# Nanobody design against a Lentzea META domain-containing protein

Target, the META domain-containing protein from Lentzea (possibly one domain of it): MRELEGAWTVDGLVADGDVSPLPAGVKATISFEEGRIHVHGGCNSGSADGCEVDGRTITFGPLVSTLMLCGPDEMAVEHAVFTVLGRGEVTYRVDGEAVTLTNAEGAGLRLRR

Starting nanobody, numbered sequentially along the chain: QVQLQESGGGLVQAGGSLRLSCAASGNTFRIAATGWYRQAPGKEREFVASITRGGRTNYADSVKGRFTISRDNAKNTVYLQMNSLKPEDTAVYYCAVFDLLTDRPYDYRIYWGQGTQVTVSS

The predicted pose of the binder on its target:
């Protein structure tokens, strides 16, 4: 868990092995602190408790968030981010300064500090 | 399912006003937010305004101070009052709802109306 601690910027959305950048002007973040995940998906922000790491698997409790509507690009990024996190389990891979989170369905997020 | 009916569009001169309505029917119990979007010919659809179930509003910068979103819960209807209209407000206006499919906030669908034309002449 120590290597994941702190704030990360989402700089890519992973699907089918490809990484796509976020639309211009959309910011999404994830942070790991004190057994919690905090996320800003582009429009809404949320968190989950019970964050634990076993090997390269991260598990966490139900994600709760605000429920606003924003512009189409923000909503599209948020949908992708929350889809990756929505089942409460991801695996991670470290590639230099980047970390990639992937769920069991192959959707993922590329993170940078 | 949720069905949306927009109304209130039309032709108006610059400086005028229109009020759009979005009436929701069907399973409306889990609608968390309702909003308005617009799309001009040849442009991408853009956000205009939204209101949450709790009454929190959000506006695009281009319409702040001119447009007001409101809700009548008894009629399941959301209104967009558009004042000081400009030719650049000309677009098809779409109502959208953020509808939760379960009690889990990430299990949702966005439903769209068919749109109503607003034309602002100079």
């Amino acid at each position: 868990m120590r290597e994941l601690e702190g704030a990360w910027t989402v700089d890519g959305l992973v699907a089918d092995g490809d990484v796509s950048p976020l639309p211009a002007g959309v910011k999404a973040t994830i942070s790991f602190e004190e057994g919690r995940i905090h996320v800003h998906g582009g429009c809404n922000s949320g968190s989950a408790d019970g964050c634990e790491v076993d090997g390269r698997t991260i598990t966490f409790g139900p994600l709760v968030s605000t429920l606003m509507l924003c512009g189409p690009d923000e909503m599209a990024v948020e949908h992708a981010v929350f889809t990756v996190l929505g089942r409460g389990e991801v695996t991670y891979r470290v590639d230099g300064e980047a970390v990639t989170l992937t769920n069991a369905e192959g959707a993922g997020l590329r993170l940078r500090r | 399912q949720v069905q949306l009916q927009e109304s209130g569009g039309g032709l108006v001169q610059a400086g005028g006003s229109l009020r759009l309505s979005c009436a929701a029917s069907g399973n409306t119990f889990r609608i968390a937010a309702t909003g308005w979007y617009r799309q001009a010919p040849g442009k991408e659809r853009e956000f205009v305004a939204s209101i949450t179930r709790g009454g929190r509003t959000n506006y695009a910068d281009s319409v702040k101070g001119r447009f007001t979103i409101s809700r009548d819960n008894a009629k399941n209807t959301v209104y967009l009052q558009m004042n000081s209209l400009k030719p650049e407000d000309t677009a098809v206006y779409y109502c959208a709802v953020f509808d939760l499919l379960t009690d889990r906030p990430y299990d949702y669908r966005i439903y769209w109306g068919q749109g109503t034309q607003v034309t602002v002449s100079s």

All structures and outcomes here come from computed predictions, and none is a laboratory measurement.

1. The first mutant combines R56→E in CDR2 with P105→T in CDR3, and the calculation rates it level with the starting design. R56 lies against the target's M68, whereas the glutamate finds no lasting partner. The threonine packs on target L67, which the proline only grazes, and binder Y108 settles against target H79. The gains and the loss may cancel, and the starting design remains the running best.

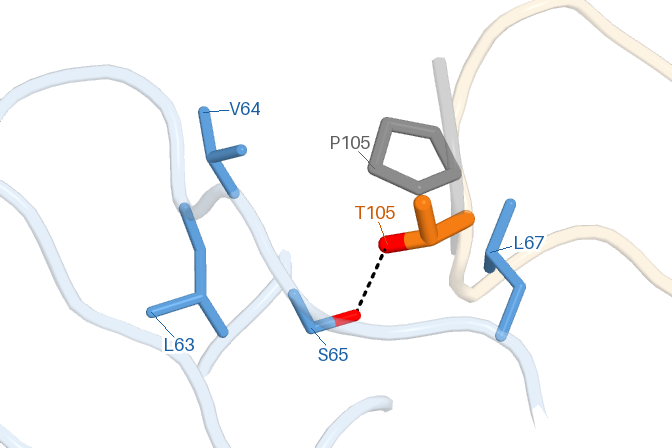
P105→T beside target L63, V64, S65 and L67, with the old side chain gray, the new one orange and target residues blue. Each close-up shows one of several predicted models, with close polar atoms joined by dashes; the description keeps to bonds found in a majority of the models.

2. G35→F in CDR1 with Y106→L in CDR3 is strongly disfavored by the calculation and is dropped. The mutant cannot be placed reliably on the target. G35 sits at the edge of target L69, where a phenyl ring may not fit, and leucine cannot make Y106's hydrogen bond to target S65. Either edit could be responsible.

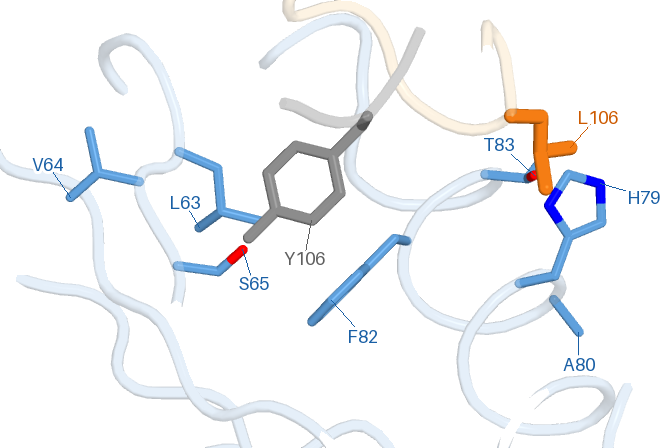
Y106→L near target S65 and F82, with the mutant laid onto the earlier design's pose.

3. Two CDR2 edits, S50→N and N58→R, are expected to hurt badly, so neither is kept. Both original residues hydrogen-bond to the backbone of target L69, and S50 also packs on that residue. The mutant has no dependable pose. Backbone hydrogen bonds need precise distances, which longer side chains plausibly spoil.

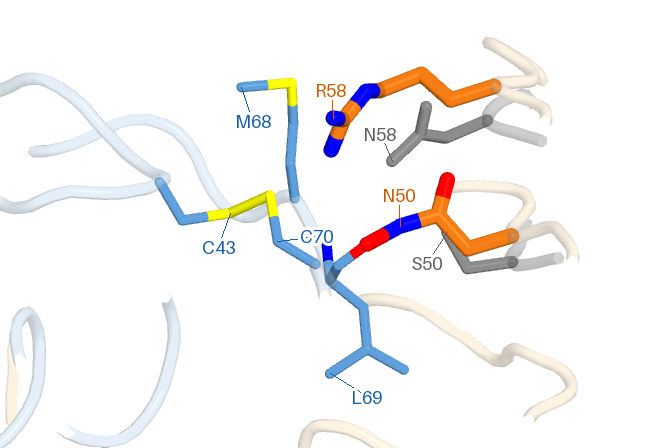
S50→N and N58→R beside target M68, L69 and C70.

4. The calculation heavily disfavors T34→I in CDR1 with I110→V in CDR3, and the running best stands. Both original residues only brush target L69, yet the mutant's placement becomes uncertain. Such slight contacts do not explain a loss this large.

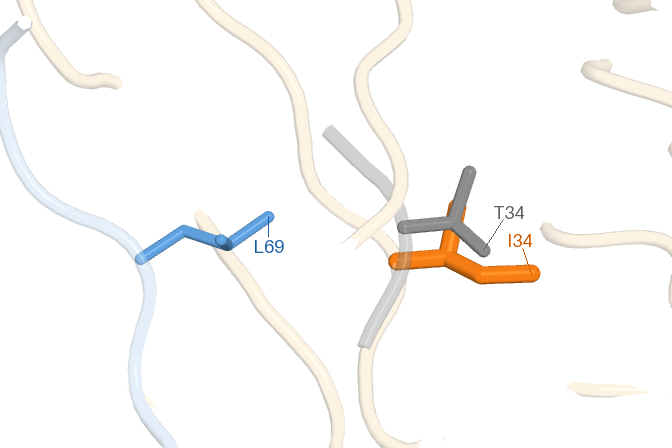
T34→I next to target L69.

5. F98→Y and Y108→T, both in CDR3, are expected to make little difference and are not carried forward. The tyrosine keeps F98's packing on target L67, L69 and M75, adds M68, and uses its hydroxyl to hydrogen-bond to E78. The threonine loses Y108's faint touch on target H79. Binder Y37 and I110 also gain packing, but the added contacts bring no net benefit.

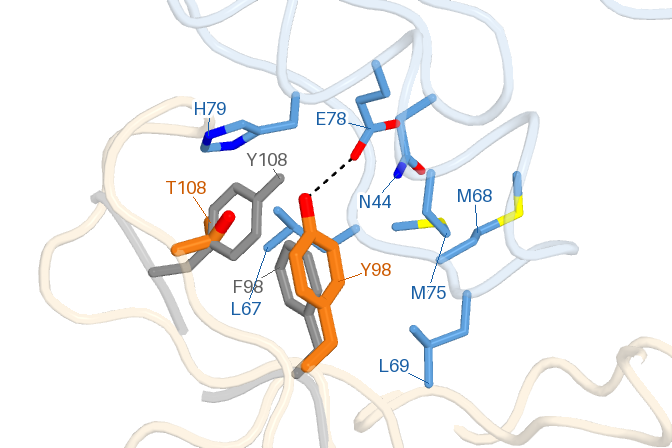
F98→Y and Y108→T with target L67, L69, M75, E78 and H79.

6. P105→V with Y108→K, both in CDR3, is favored by the calculation and becomes the running best. Where proline only skims the surface, valine packs on target L63 and F82, a nonpolar patch that should suit a branched hydrocarbon. The lysine lies along target L67. Binder Y106 trades its packing on F82 for packing and a hydrogen bond with target R87, and binder I110 rests on L69. The gain belongs to the pair, since neither edit is tested alone.

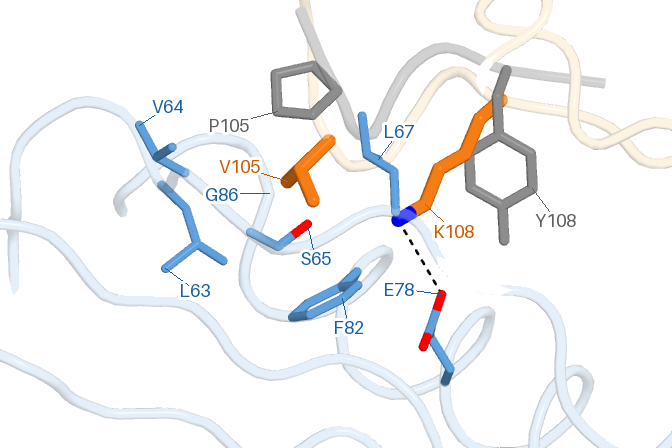
P105→V and Y108→K among target L63, L67, E78 and F82.

7. A32→Q in CDR1 and T52→L in CDR2 are together expected to hurt a great deal and are discarded. A32 packs on target L67 and T52 on target M68, and after the edits no trustworthy pose emerges. Both replacements are larger, so crowding against this target loop is one possible cause.

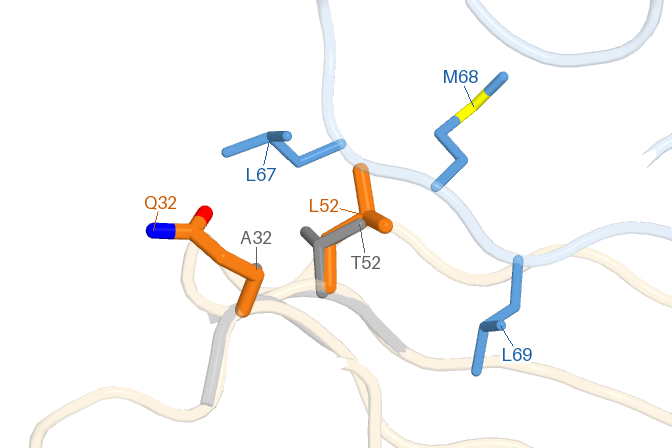
A32→Q and T52→L by target L67, M68 and L69, with the mutant laid onto the earlier design's pose.

8. With F98→R and V105→P in CDR3, the calculation sees essentially no change, and the running best is retained. The arginine still packs on target L67 and L69, and it gains a salt bridge to E78 and a hydrogen bond to the M68 backbone, but it gives up M75. The proline loses valine's packing on target L63 and F82, while binder Y106 moves from R87 to F82 and T83. New polar contacts may be offsetting lost nonpolar ones.

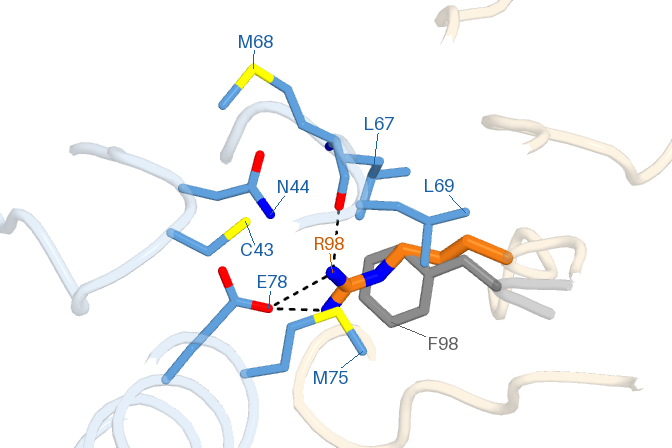
F98→R with target L67, M68, L69, M75 and E78.

9. T52→N in CDR2 plus F98→W in CDR3 is sharply disfavored by the calculation and is set aside. The prediction no longer settles on a pose. Tryptophan may be too wide for the space among target L67, L69 and M75, which accepts phenylalanine, tyrosine and arginine. Asparagine also lacks the methyl group that threonine can offer target M68, so the cause remains open.

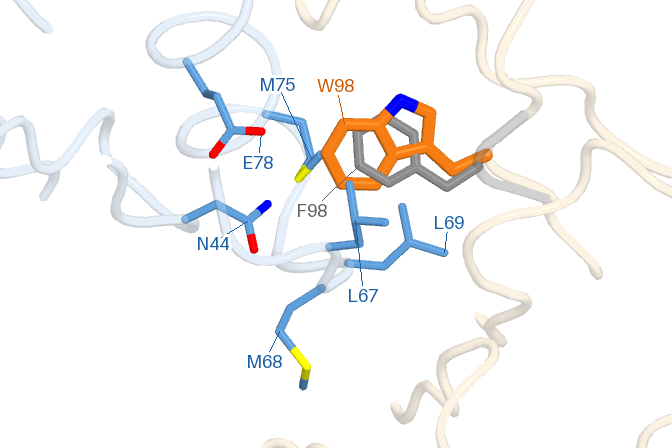
F98→W among target L67, M68, L69 and M75.

10. The CDR3 pair V105→L and Y106→I is expected to hurt, leaving the running best unchanged. Leucine keeps target L63 but shifts from F82 toward V64 and S65. Isoleucine still packs on target G86 and R87, though it has no hydroxyl to hydrogen-bond to R87. Either loss could contribute.

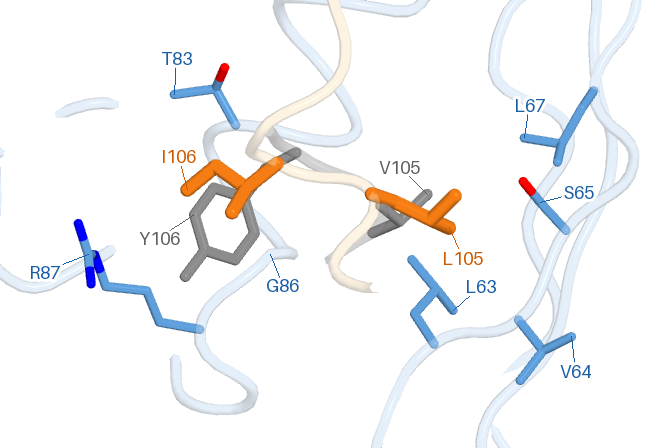
V105→L and Y106→I near target L63, V64, S65, G86 and R87.

11. V105→I and K108→R in CDR3 are expected to help, and this mutant takes over as the running best. Isoleucine keeps valine's hold on target L63 and F82, and its extra carbon extends the packing to G86. In place of lysine's packing on L67, arginine hydrogen-bonds to target S65 and forms a salt bridge with E78. These gains apparently outweigh a loosening in CDR2, where S50 loses its hydrogen bond to target L69, and T52 and R56 ease off M68.

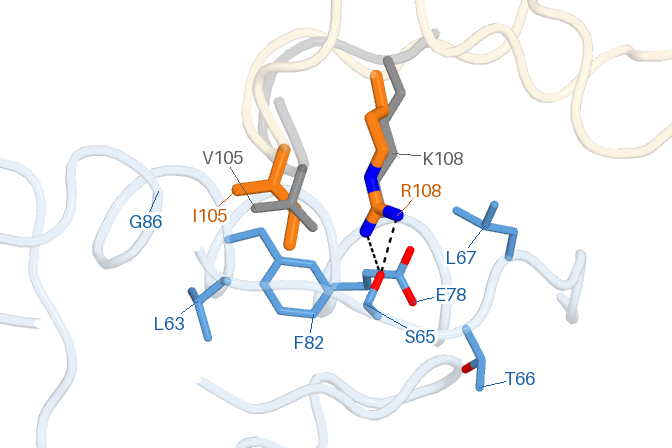
V105→I and K108→R with target L63, S65, E78, F82 and G86.

12. The calculation strongly disfavors S50→W in CDR2 with I105→V in CDR3, and both are dropped. No reliable pose is found. Valine at 105 was part of the previous running best, so suspicion falls mainly on the tryptophan, which puts a large ring where a small serine meets target L69.

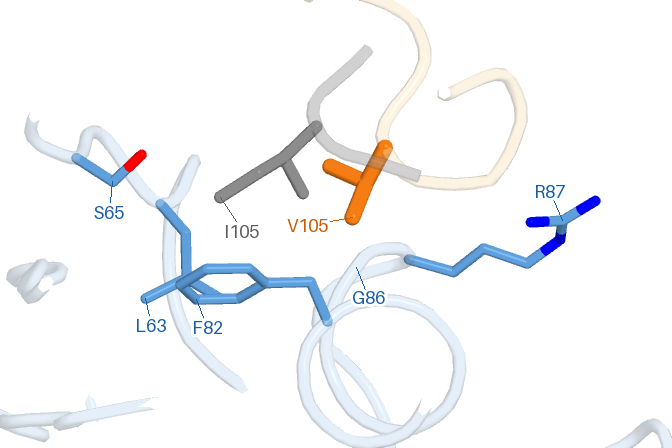
I105→V near target L63, F82 and G86, with the mutant laid onto the earlier design's pose.

13. R56→L in CDR2 with D99→Y in CDR3 is expected to help greatly and gives a new running best. Leucine packs on target M68, which the arginine by now hardly reaches, and a nonpolar side chain is a natural partner for methionine. Binder T52 returns to M68, and S50 and N58 regain their hydrogen bonds to the L69 backbone, although R108 loses its salt bridge to target E78. Position 99 has no lasting target contact before or after. It could act through the shape or charge of CDR3, so the leucine cannot take sole credit.

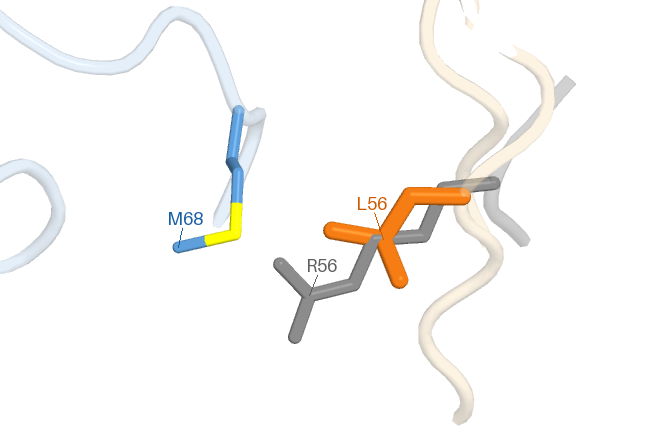
R56→L against target M68.

14. A33→I in CDR1 and Y106→W in CDR3 are heavily disfavored by the calculation and are not kept. Isoleucine spreads from target L69 onto L67 and M68, but binder A32 loses L67 and framework F47 loses C70 and G71. This suggests that the added bulk pushes its neighbors off the target loop. Tryptophan keeps target G86 but loses R87, and the return of R108's salt bridge does not rescue the mutant.

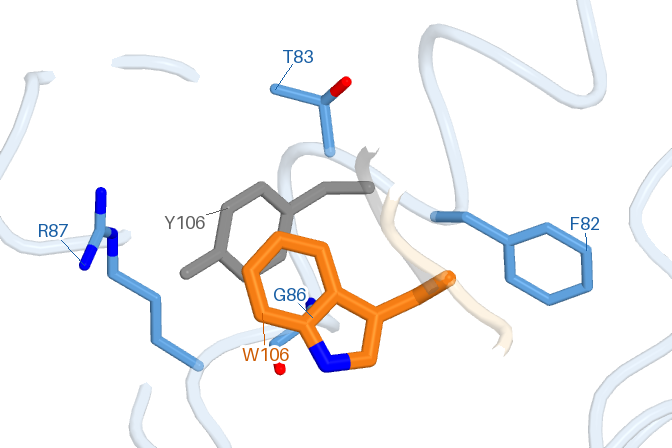
Y106→W beside target F82, T83, G86 and R87.

15. A32→Y in CDR1 with I105→M in CDR3 is expected to hurt, so the running best holds. Tyrosine packs on target L67, as alanine already does. Methionine keeps target L63 but leaves F82 and G86 for V64 and L67. Binder Y106 and R108 gain polar contacts, while L56 comes off target M68 and N58 loses its backbone hydrogen bond. The lost contacts seem to matter more.

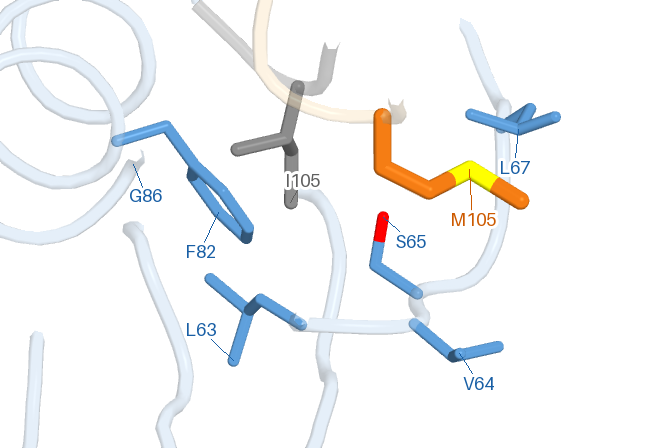
I105→M among target L63, V64, L67, F82 and G86.

16. The calculation disfavors the CDR3 pair F98→R and I105→V, and it is not carried forward. Arginine again trades packing on target M75 for a salt bridge to E78 and a hydrogen bond to the M68 backbone. Valine holds target L63 and F82 but falls short of G86, and binder I110 loses L69. Since F98→R also appears in a neutral mutant, the shorter residue at 105 may contribute, though that is not isolated.

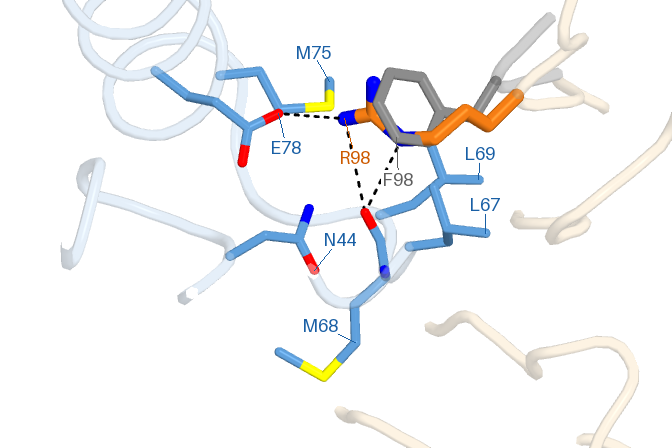
F98→R beside target L67, M68, L69, M75 and E78.

17. Combining I105→V and Y106→L in CDR3 is expected to hurt, and the running best stays. Valine shifts to target V64 and L67, while the leucine takes over L63, F82 and G86 and gives up R87. The nonpolar patch is still covered, but binder S50 and L56 lose their packing on target L69 and M68. A rearranged CDR3 may therefore unsettle CDR2 as well.

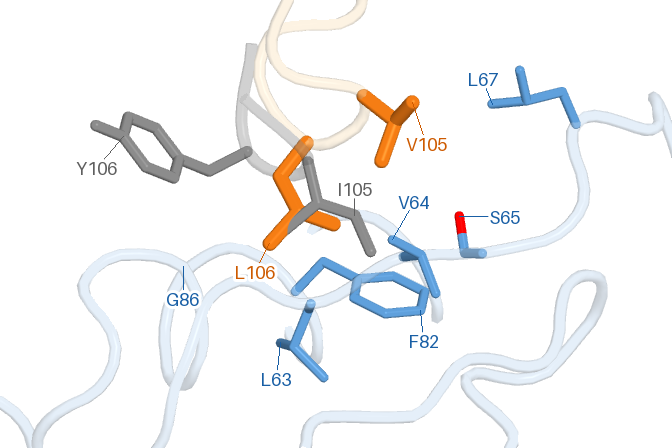
I105→V and Y106→L with target L63, V64, L67, F82 and G86, the old binder laid onto the new pose.

The overall best is mutant 13, which carries R56→L, D99→Y, P105→I and Y108→R relative to the start. It is strongly favored over the starting design, and its interface is predicted with confidence.

Final sequence: QVQLQESGGGLVQAGGSLRLSCAASGNTFRIAATGWYRQAPGKEREFVASITRGGLTNYADSVKGRFTISRDNAKNTVYLQMNSLKPEDTAVYYCAVFYLLTDRIYDRRIYWGQGTQVTVSS

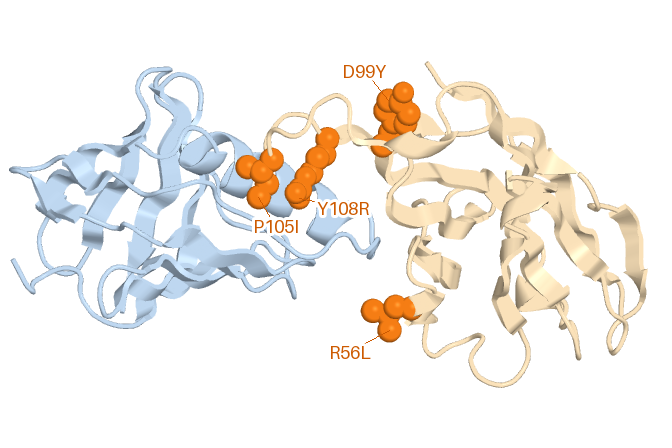
The final complex, with the target pale blue, the binder pale orange and the side chains that differ from the start as orange spheres.

The predictions favor a binder that fits closely around the target loop from L67 to G71. Binder A32, A33, F47, F98, L100 and I110 supply nonpolar packing there, with F98 and I110 also reaching target M75. Binder S50, N58 and Y37 hydrogen-bond to the backbone of target L69 and C70. Target M68 is best served, among the designs tried, by T52 and a nonpolar L56.

Beside that loop, the predictions favor isoleucine at binder position 105 to span target L63, F82 and G86, tyrosine at 106 against G86 and R87, and arginine at 108 to meet S65 and L67. Y99 belongs to the favored combination, but its role is unexplained.

The main thing to avoid is added bulk near the target loop. Every mutant that enlarges binder position 32, 33, 35, 50, 52 or 58 is disfavored, as is the one with tryptophan at 98, though each carries a second edit. Leucine or methionine at 105 drifts away from target F82. A salt bridge to target E78 appears in favored, neutral and disfavored mutants alike and is absent from the best, so the predictions give no reason to sacrifice packing for it.